Side-chain changes in a minibinder against a GYD domain protein

We start with a helical minibinder of 88 residues, modelled with its fifth helix lying across the strands and a loop of the target, and its third helix beside a target helix. That target is a GYD domain superfamily sequence from unclassified Euryarchaeota.

Target: MPQYIRLVTLTDSAVRNVRKLGDMLAQARKVWEAHGCRIVQAWSTLGPYDLVAVIEGPDDATVMKAAALNAQDGNFRAVTLPAVGLNEFIASLK

Starting design: SSVEEVAYYEGLNREEVEELVEELKEELIKHGVDPKEAEDVAEALEELVEKNPQYAYTVAQAVEKLKAGDEEGAMRYLRFLAIQIAAQ

Predicted starting complex, target first:
């Protein structure tokens, strides 16, 4: 199943509403699962991004829809990068 | 050194933690955050630090960045801390 790298930044509104952030993150996970996607792994990071995650999803259009639904409340901004394993990619060039 | 600073903040007693997060609240209000929202953030951070002293230094860094007018730098620390609160 195709993999995607999600680089996520919380918006100021998410920080200001910190008591509800756990529910917001749980809801975001439900949106991924409702579209046949899953969070493979995620990290809390310090810097320009606050969460980094690997998502599996069936295709770009499905992942784009789920990402847009998770962005619509204004609590998350994200960059989503289609990704392939480096060794697999290198092997495909032979 | 940053090691000595981290150790200092990890050793704060309850009253000193309250003072640290009150200082953060005051700086947030100065930077235009609604007072109720600033209080909610400060209270959540107080609870976090009381259970997880290792985050006291990060709160202090956010305060220092706000006082220096580095709002972007402060927000990076606050966003990180918000995730830790949510993970409790």
């Amino acid at each position: 199943m195709p993999q995607y790298i999600r680089l996520v930044t919380l918006t100021d509104s998410a920080v200001r509403n910190v008591r509800k952030l756990g529910d917001m993150l749980a809801q975001a996970r439900k949106v991924w699962e409702a579209h046949g996607c899953r969070i493979v792994q995620a990290w809390s990071t310090l810097g320009p991004y606050d969460l980094v995650a690997v998502i599996e999803g069936p295709d770009d259009a499905t992942v784009m829809k789920a990402a847009a639904l998770n962005a619509q409340d204004g609590n998350f901004r994200a960059v989503t990068l289609p990704a392939v394993g480096l060794n697999e990619f290198i092997a495909s060039l032979k | 050194s940053s090691v000595e600073e981290v150790a200092y903040y990890e050793g704060l007693n309850r009253e000193e933690v309250e003072e640290l997060v009150e200082e953060l609240k005051e700086e947030l209000i100065k930077h235009g955050v609604d007072p109720k929202e600033a209080e909610d953030v400060a209270e959540a951070l107080e609870e976090l630090v009381e259970k997880n002293p290792q985050y006291a230094y990060t709160v202090a860094q956010a305060v220092e960045k706000l006082k220096a007018g580095d709002e972007e730098g402060a927000m990076r620390y606050l966003r990180f801390l918000a995730i830790q609160i949510a993970a409790q």

On the binder's fifth helix, R79 forms a salt bridge with target D50, Y77 and F80 rest against target L46, and I83 meets target L10 and L51. From the third helix, E37 and E47 reach target R16 and R19. Every structure and outcome here is computed, and none is measured. We compare each design with the best so far, the incumbent, and all substitutions are in the binder.

1. We alter the binder by F80L, and its predicted grip loosens sharply. F80, on the fifth helix, lies against target L46; with leucine there, the binder cannot be placed reliably. Leucine is still hydrophobic, so the broad aromatic face may be what this loop needs.

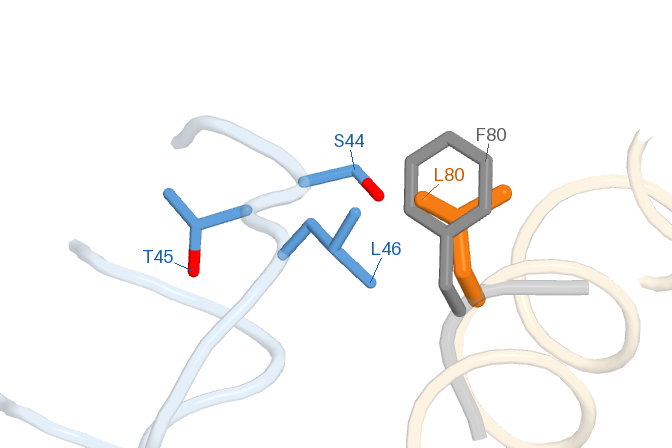
F80L beside target S44, T45 and L46, with the old side chain gray, the new one orange and target residues blue. Each close-up shows one of several predicted models, with close polar atoms joined by dashes; the text counts only contacts that most of the models share.

2. T58Y and E71Y together are predicted to strengthen binding. Neither original residue keeps in contact with the target. Now Y58, on the fourth helix, reaches target L46, while Y71, on the fifth, hydrogen-bonds to target D12 and R16. The tyrosines plausibly widen the interface, though we cannot divide the credit. Both go forward in the new incumbent.

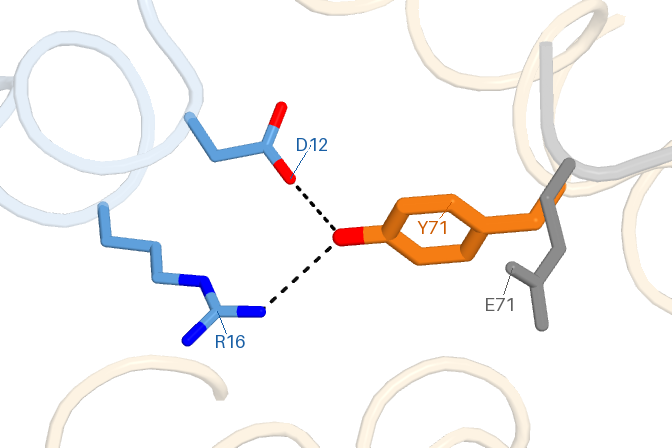
E71Y beside target D12 and R16.

3. After I83V, modelled binding remains comparable. Valine, a carbon shorter, keeps target L51 but gives up target L10, so this hydrophobic patch seems to have some slack. We keep I83.

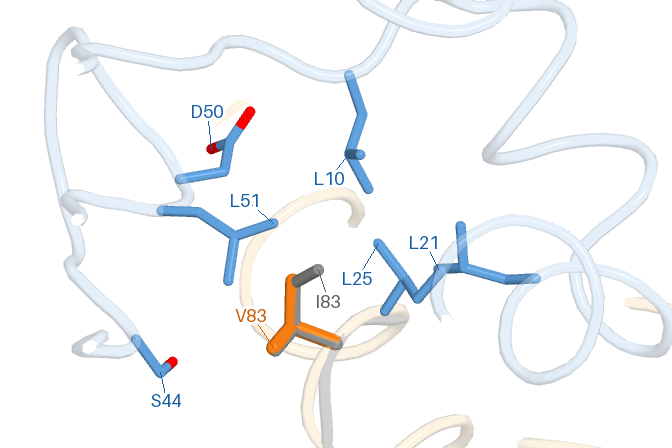
I83V among target L10, L21, L25 and L51.

4. The Y71W variant is expected to keep the incumbent's strength. Tyrosine's hydrogen bonds to target D12 and R16 disappear, and tryptophan only grazes D12. Those bonds therefore look dispensable, at least with another aromatic here. Y71 stays.

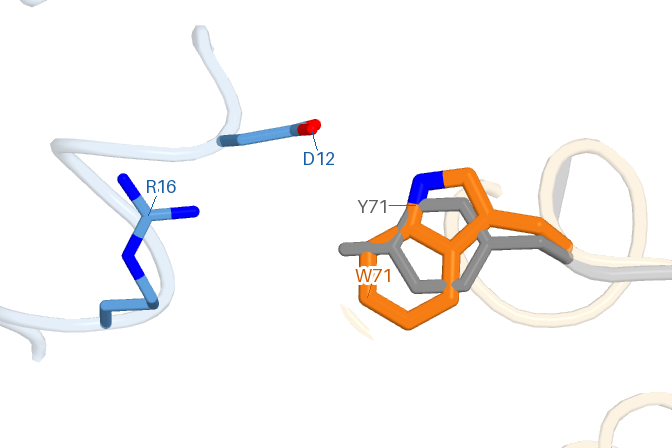
Y71W near target D12 and R16.

5. We introduce Y77V with F80L, and the computed grip becomes much looser. L80 still touches target L46, but V77 falls away from it. Binder R76 also leaves target G47, and binder Q84 loses its hydrogen bond to target S44. Smaller side chains probably cover this loop poorly, but F80L is damaging alone, so the cost of Y77V is unknown.

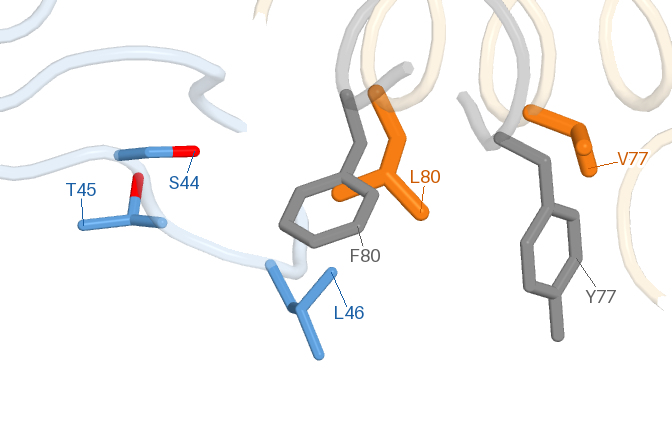
Y77V and F80L by target S44, T45 and L46.

6. E37K with A82Q is predicted to weaken binding greatly, and no dependable arrangement of the complex emerges. In the incumbent, E37 lies against target R16, and A82 just brushes target L10, V18 and L21. Lysine could repel the arginine, or glutamine could crowd a hydrophobic space with a polar group; we cannot tell which matters.

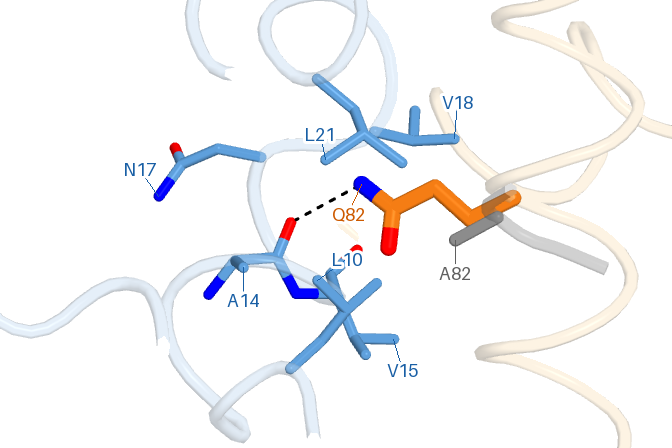
A82Q among target L10, V15, V18 and L21.

7. With M75Y, predicted binding deteriorates severely. This fifth-helix position touches target D12 and V15 before and after, while binder Y71 loses its hydrogen bond to D12. Since Y71W sheds that bond harmlessly, the contacts don't explain the drop. Perhaps a rigid ring fits less well than flexible methionine.

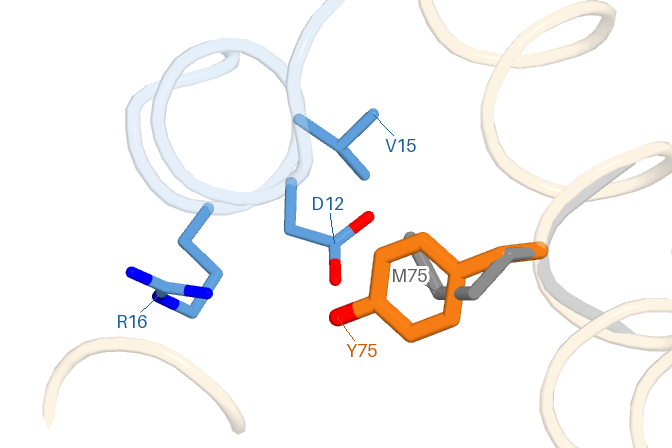
M75Y beside target D12, V15 and R16.

8. The R79H variant loses a great deal of computed strength against the incumbent. Histidine trades the salt bridge with target D50 for a hydrogen bond and no longer reaches target T9. Nearby, binder M75 leaves target D12 and V15, and binder Y71 loses its bond to D12. The short ring may sit awkwardly and unsettle its neighbours.

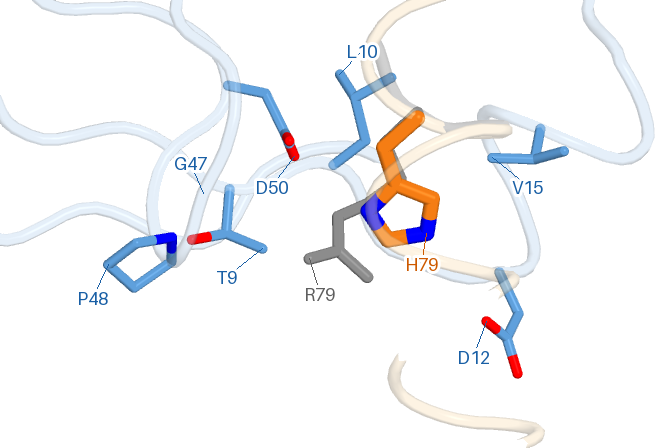
R79H among target T9, L10, V15 and D50.

9. We make E37V and A86P, and the modelled grip slackens greatly. V37 still meets target R16, but position 86 loses target L21, and binder Y71 and M75 lose interactions with target D12. New contacts, from binder I83 to target D50 and binder A87 to target G22, do not compensate. Proline may distort the fifth helix's end, or the acid beside R16 may be missed.

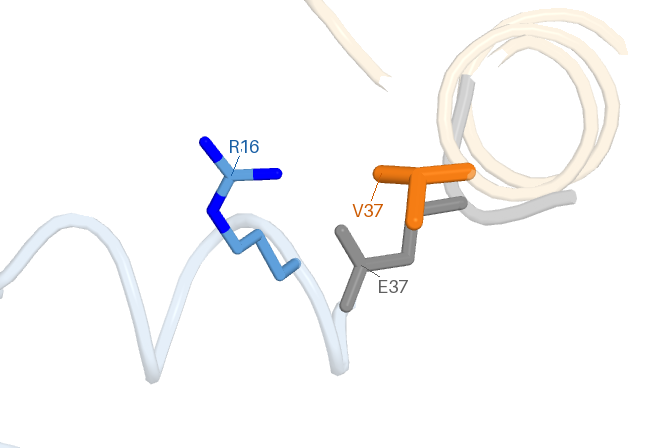
E37V next to target R16.

10. V33F is predicted to strengthen binding. From a binder loop, valine touches target R16, whereas phenylalanine spans both V15 and R16. The backbone of binder G32 now hydrogen-bonds to R16, and target R19 gains contact with binder D40 and a salt bridge with binder E43. The larger ring seems to seat this whole side against the target helix. This becomes the incumbent.

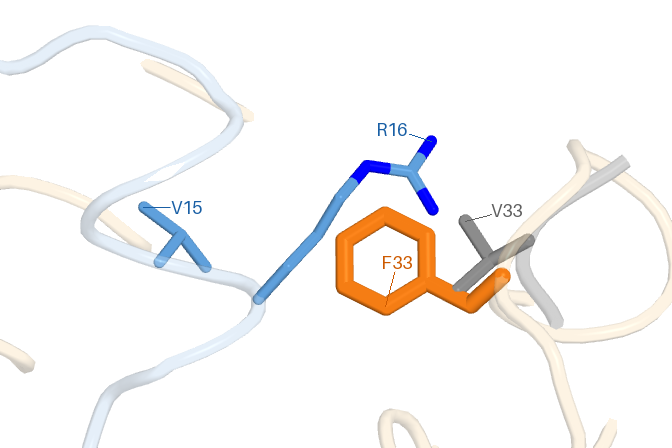
V33F beside target V15 and R16.

11. After D40E and R79M, computed binding deteriorates. E40 only skims target V18 and R19, where D40 rests against R19. M79 stays against target L10, V15 and D50 without the salt bridge, which passes to binder R76. The recently gained G32 hydrogen bond and E43 salt bridge also vanish. Poorer seating along the target helix may be the cost, and either substitution could cause it.

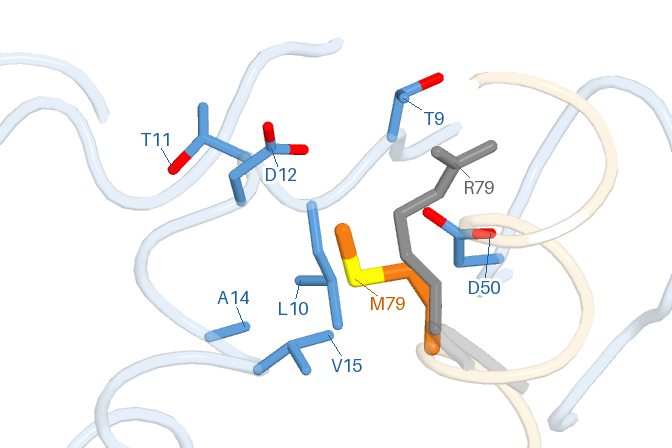
R79M among target L10, T11, V15 and D50.

12. The Y58W variant matches the incumbent's predicted strength. Either ring lies against target L46, so the extra bulk apparently adds nothing useful. We retain Y58.

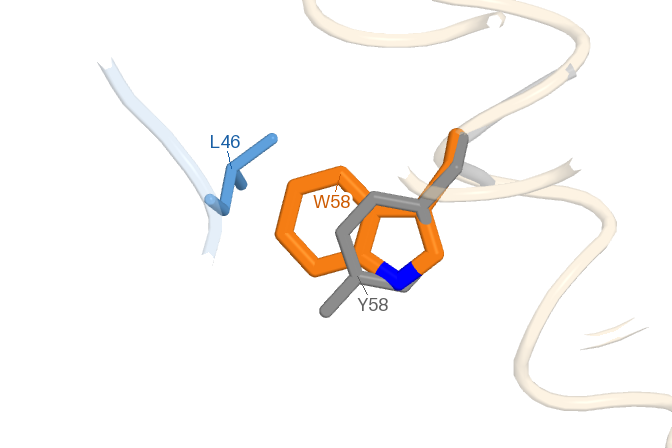
Y58W next to target L46.

13. We change the binder by F33Y, and its expected grip stays much as it was. Tyrosine keeps target R16 but loses V15. Also gone are binder G32's hydrogen bond, M75's contact with target D12 and R79's with V15. An aromatic ring against arginine may be the feature that counts. F33 remains.

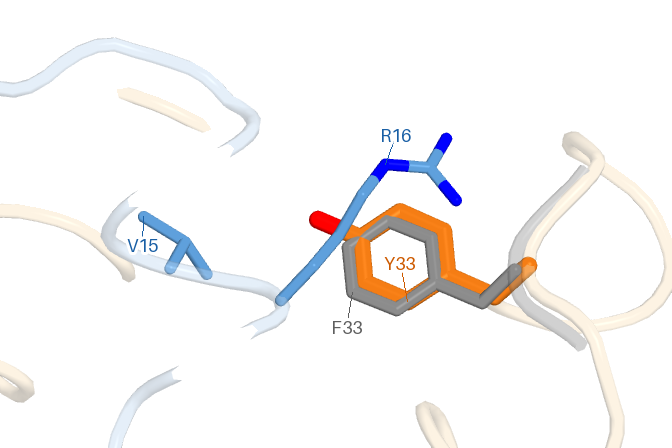
F33Y beside target V15 and R16.

14. E43W with F80Y is predicted to leave binding about unchanged. On the third helix, W43 gives up the salt bridge to target R19 and finds no lasting partner. Y80 covers target T45 and L46 just as F80 does, which fits a preference for an aromatic there, although the two effects could offset each other. Neither is adopted.

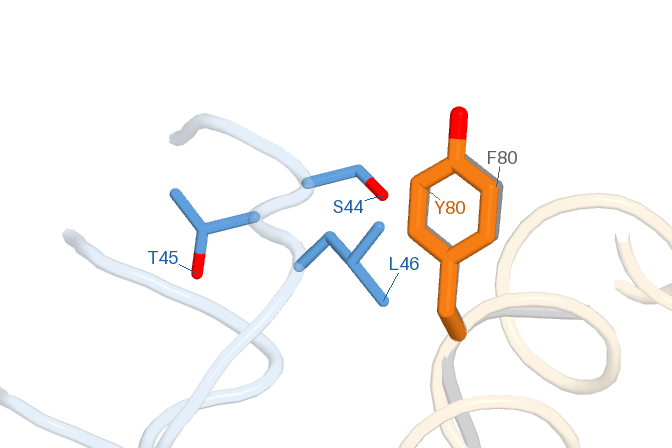
F80Y by target S44, T45 and L46.

15. Following V41P and R79W, modelled binding falls steeply, with no trustworthy placement of the binder. In the incumbent, V41 touches target V18, and R79 fits among target T9, L10, V15 and D50. Proline could disrupt the third helix, and tryptophan could overfill the arginine's site; the pair leaves the cause open.

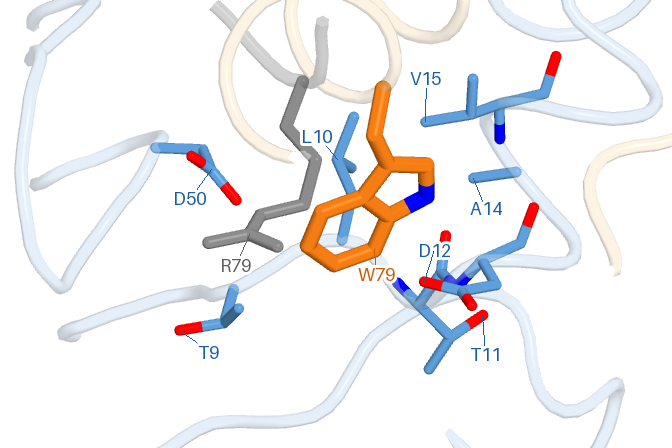
R79W, superimposed on the incumbent's pose, among target T9, L10, V15 and D50.

16. The variant with A7K and E10A holds the incumbent's computed strength. Both positions lie on the first helix and make no sustained target contact before or after, which probably explains why their charge matters little. We keep neither.

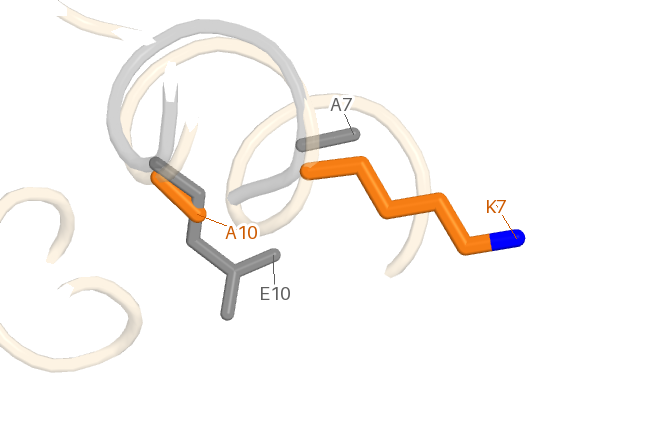
A7K and E10A, with no target residue near enough to draw.

17. We substitute R79I, and the predicted grip is essentially preserved. Isoleucine keeps target L10 and D50 but loses T9, V15 and the salt bridge. Binder R76 leaves target G47 to pair with D50 and hydrogen-bond to the backbone of L10, while binder L78 replaces M75 against V15. So arginine at 79 seems replaceable when an aliphatic side chain fits and a neighbour supplies the charge. The incumbent stands.

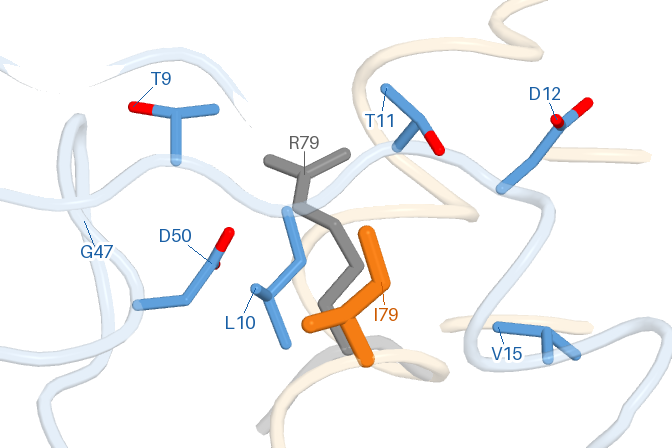
R79I among target L10, V15, G47 and D50.

The best overall is design 10, carrying V33F, T58Y and E71Y. It is predicted to bind far better than the start, with a confidently modelled interface.

Final design: SSVEEVAYYEGLNREEVEELVEELKEELIKHGFDPKEAEDVAEALEELVEKNPQYAYYVAQAVEKLKAGDYEGAMRYLRFLAIQIAAQ

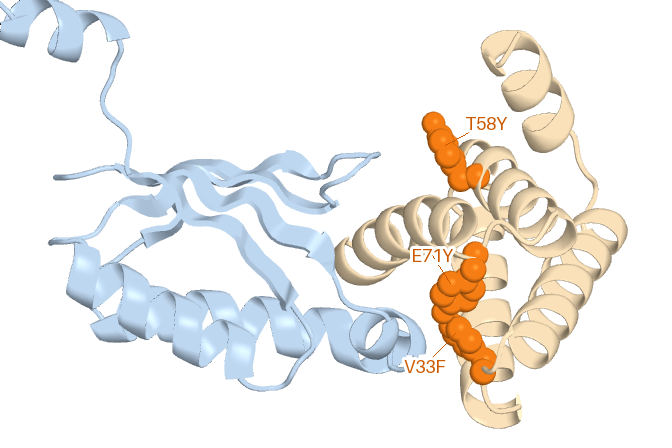
The final complex, with the target pale blue, the binder pale orange and the side chains from V33F, T58Y and E71Y as orange spheres.

So what does this target want? The predictions favor an interface carried by the binder's fifth helix, with aromatic cover over target L46. The evidence is clearest at binder position 80, where phenylalanine serves and tyrosine appears acceptable, with Y77 and a ring at 58 alongside. They favor methionine over tyrosine at 75, isoleucine or valine at 83, and arginine or isoleucine at 79, with a binder arginine available to target D50 in either case.

Along the target helix, they favor an aromatic at binder position 33 against target R16, and accept tyrosine or tryptophan at 71 near target D12. Acidic binder residues face target R16 and R19, although the E43 salt bridge appears optional. The predictions argue against leucine at 80 and histidine at 79. With less certainty, because these come in pairs, they also discourage prolines in the contacting helices, tryptophan at 79, lysine at 37 and glutamine at 82.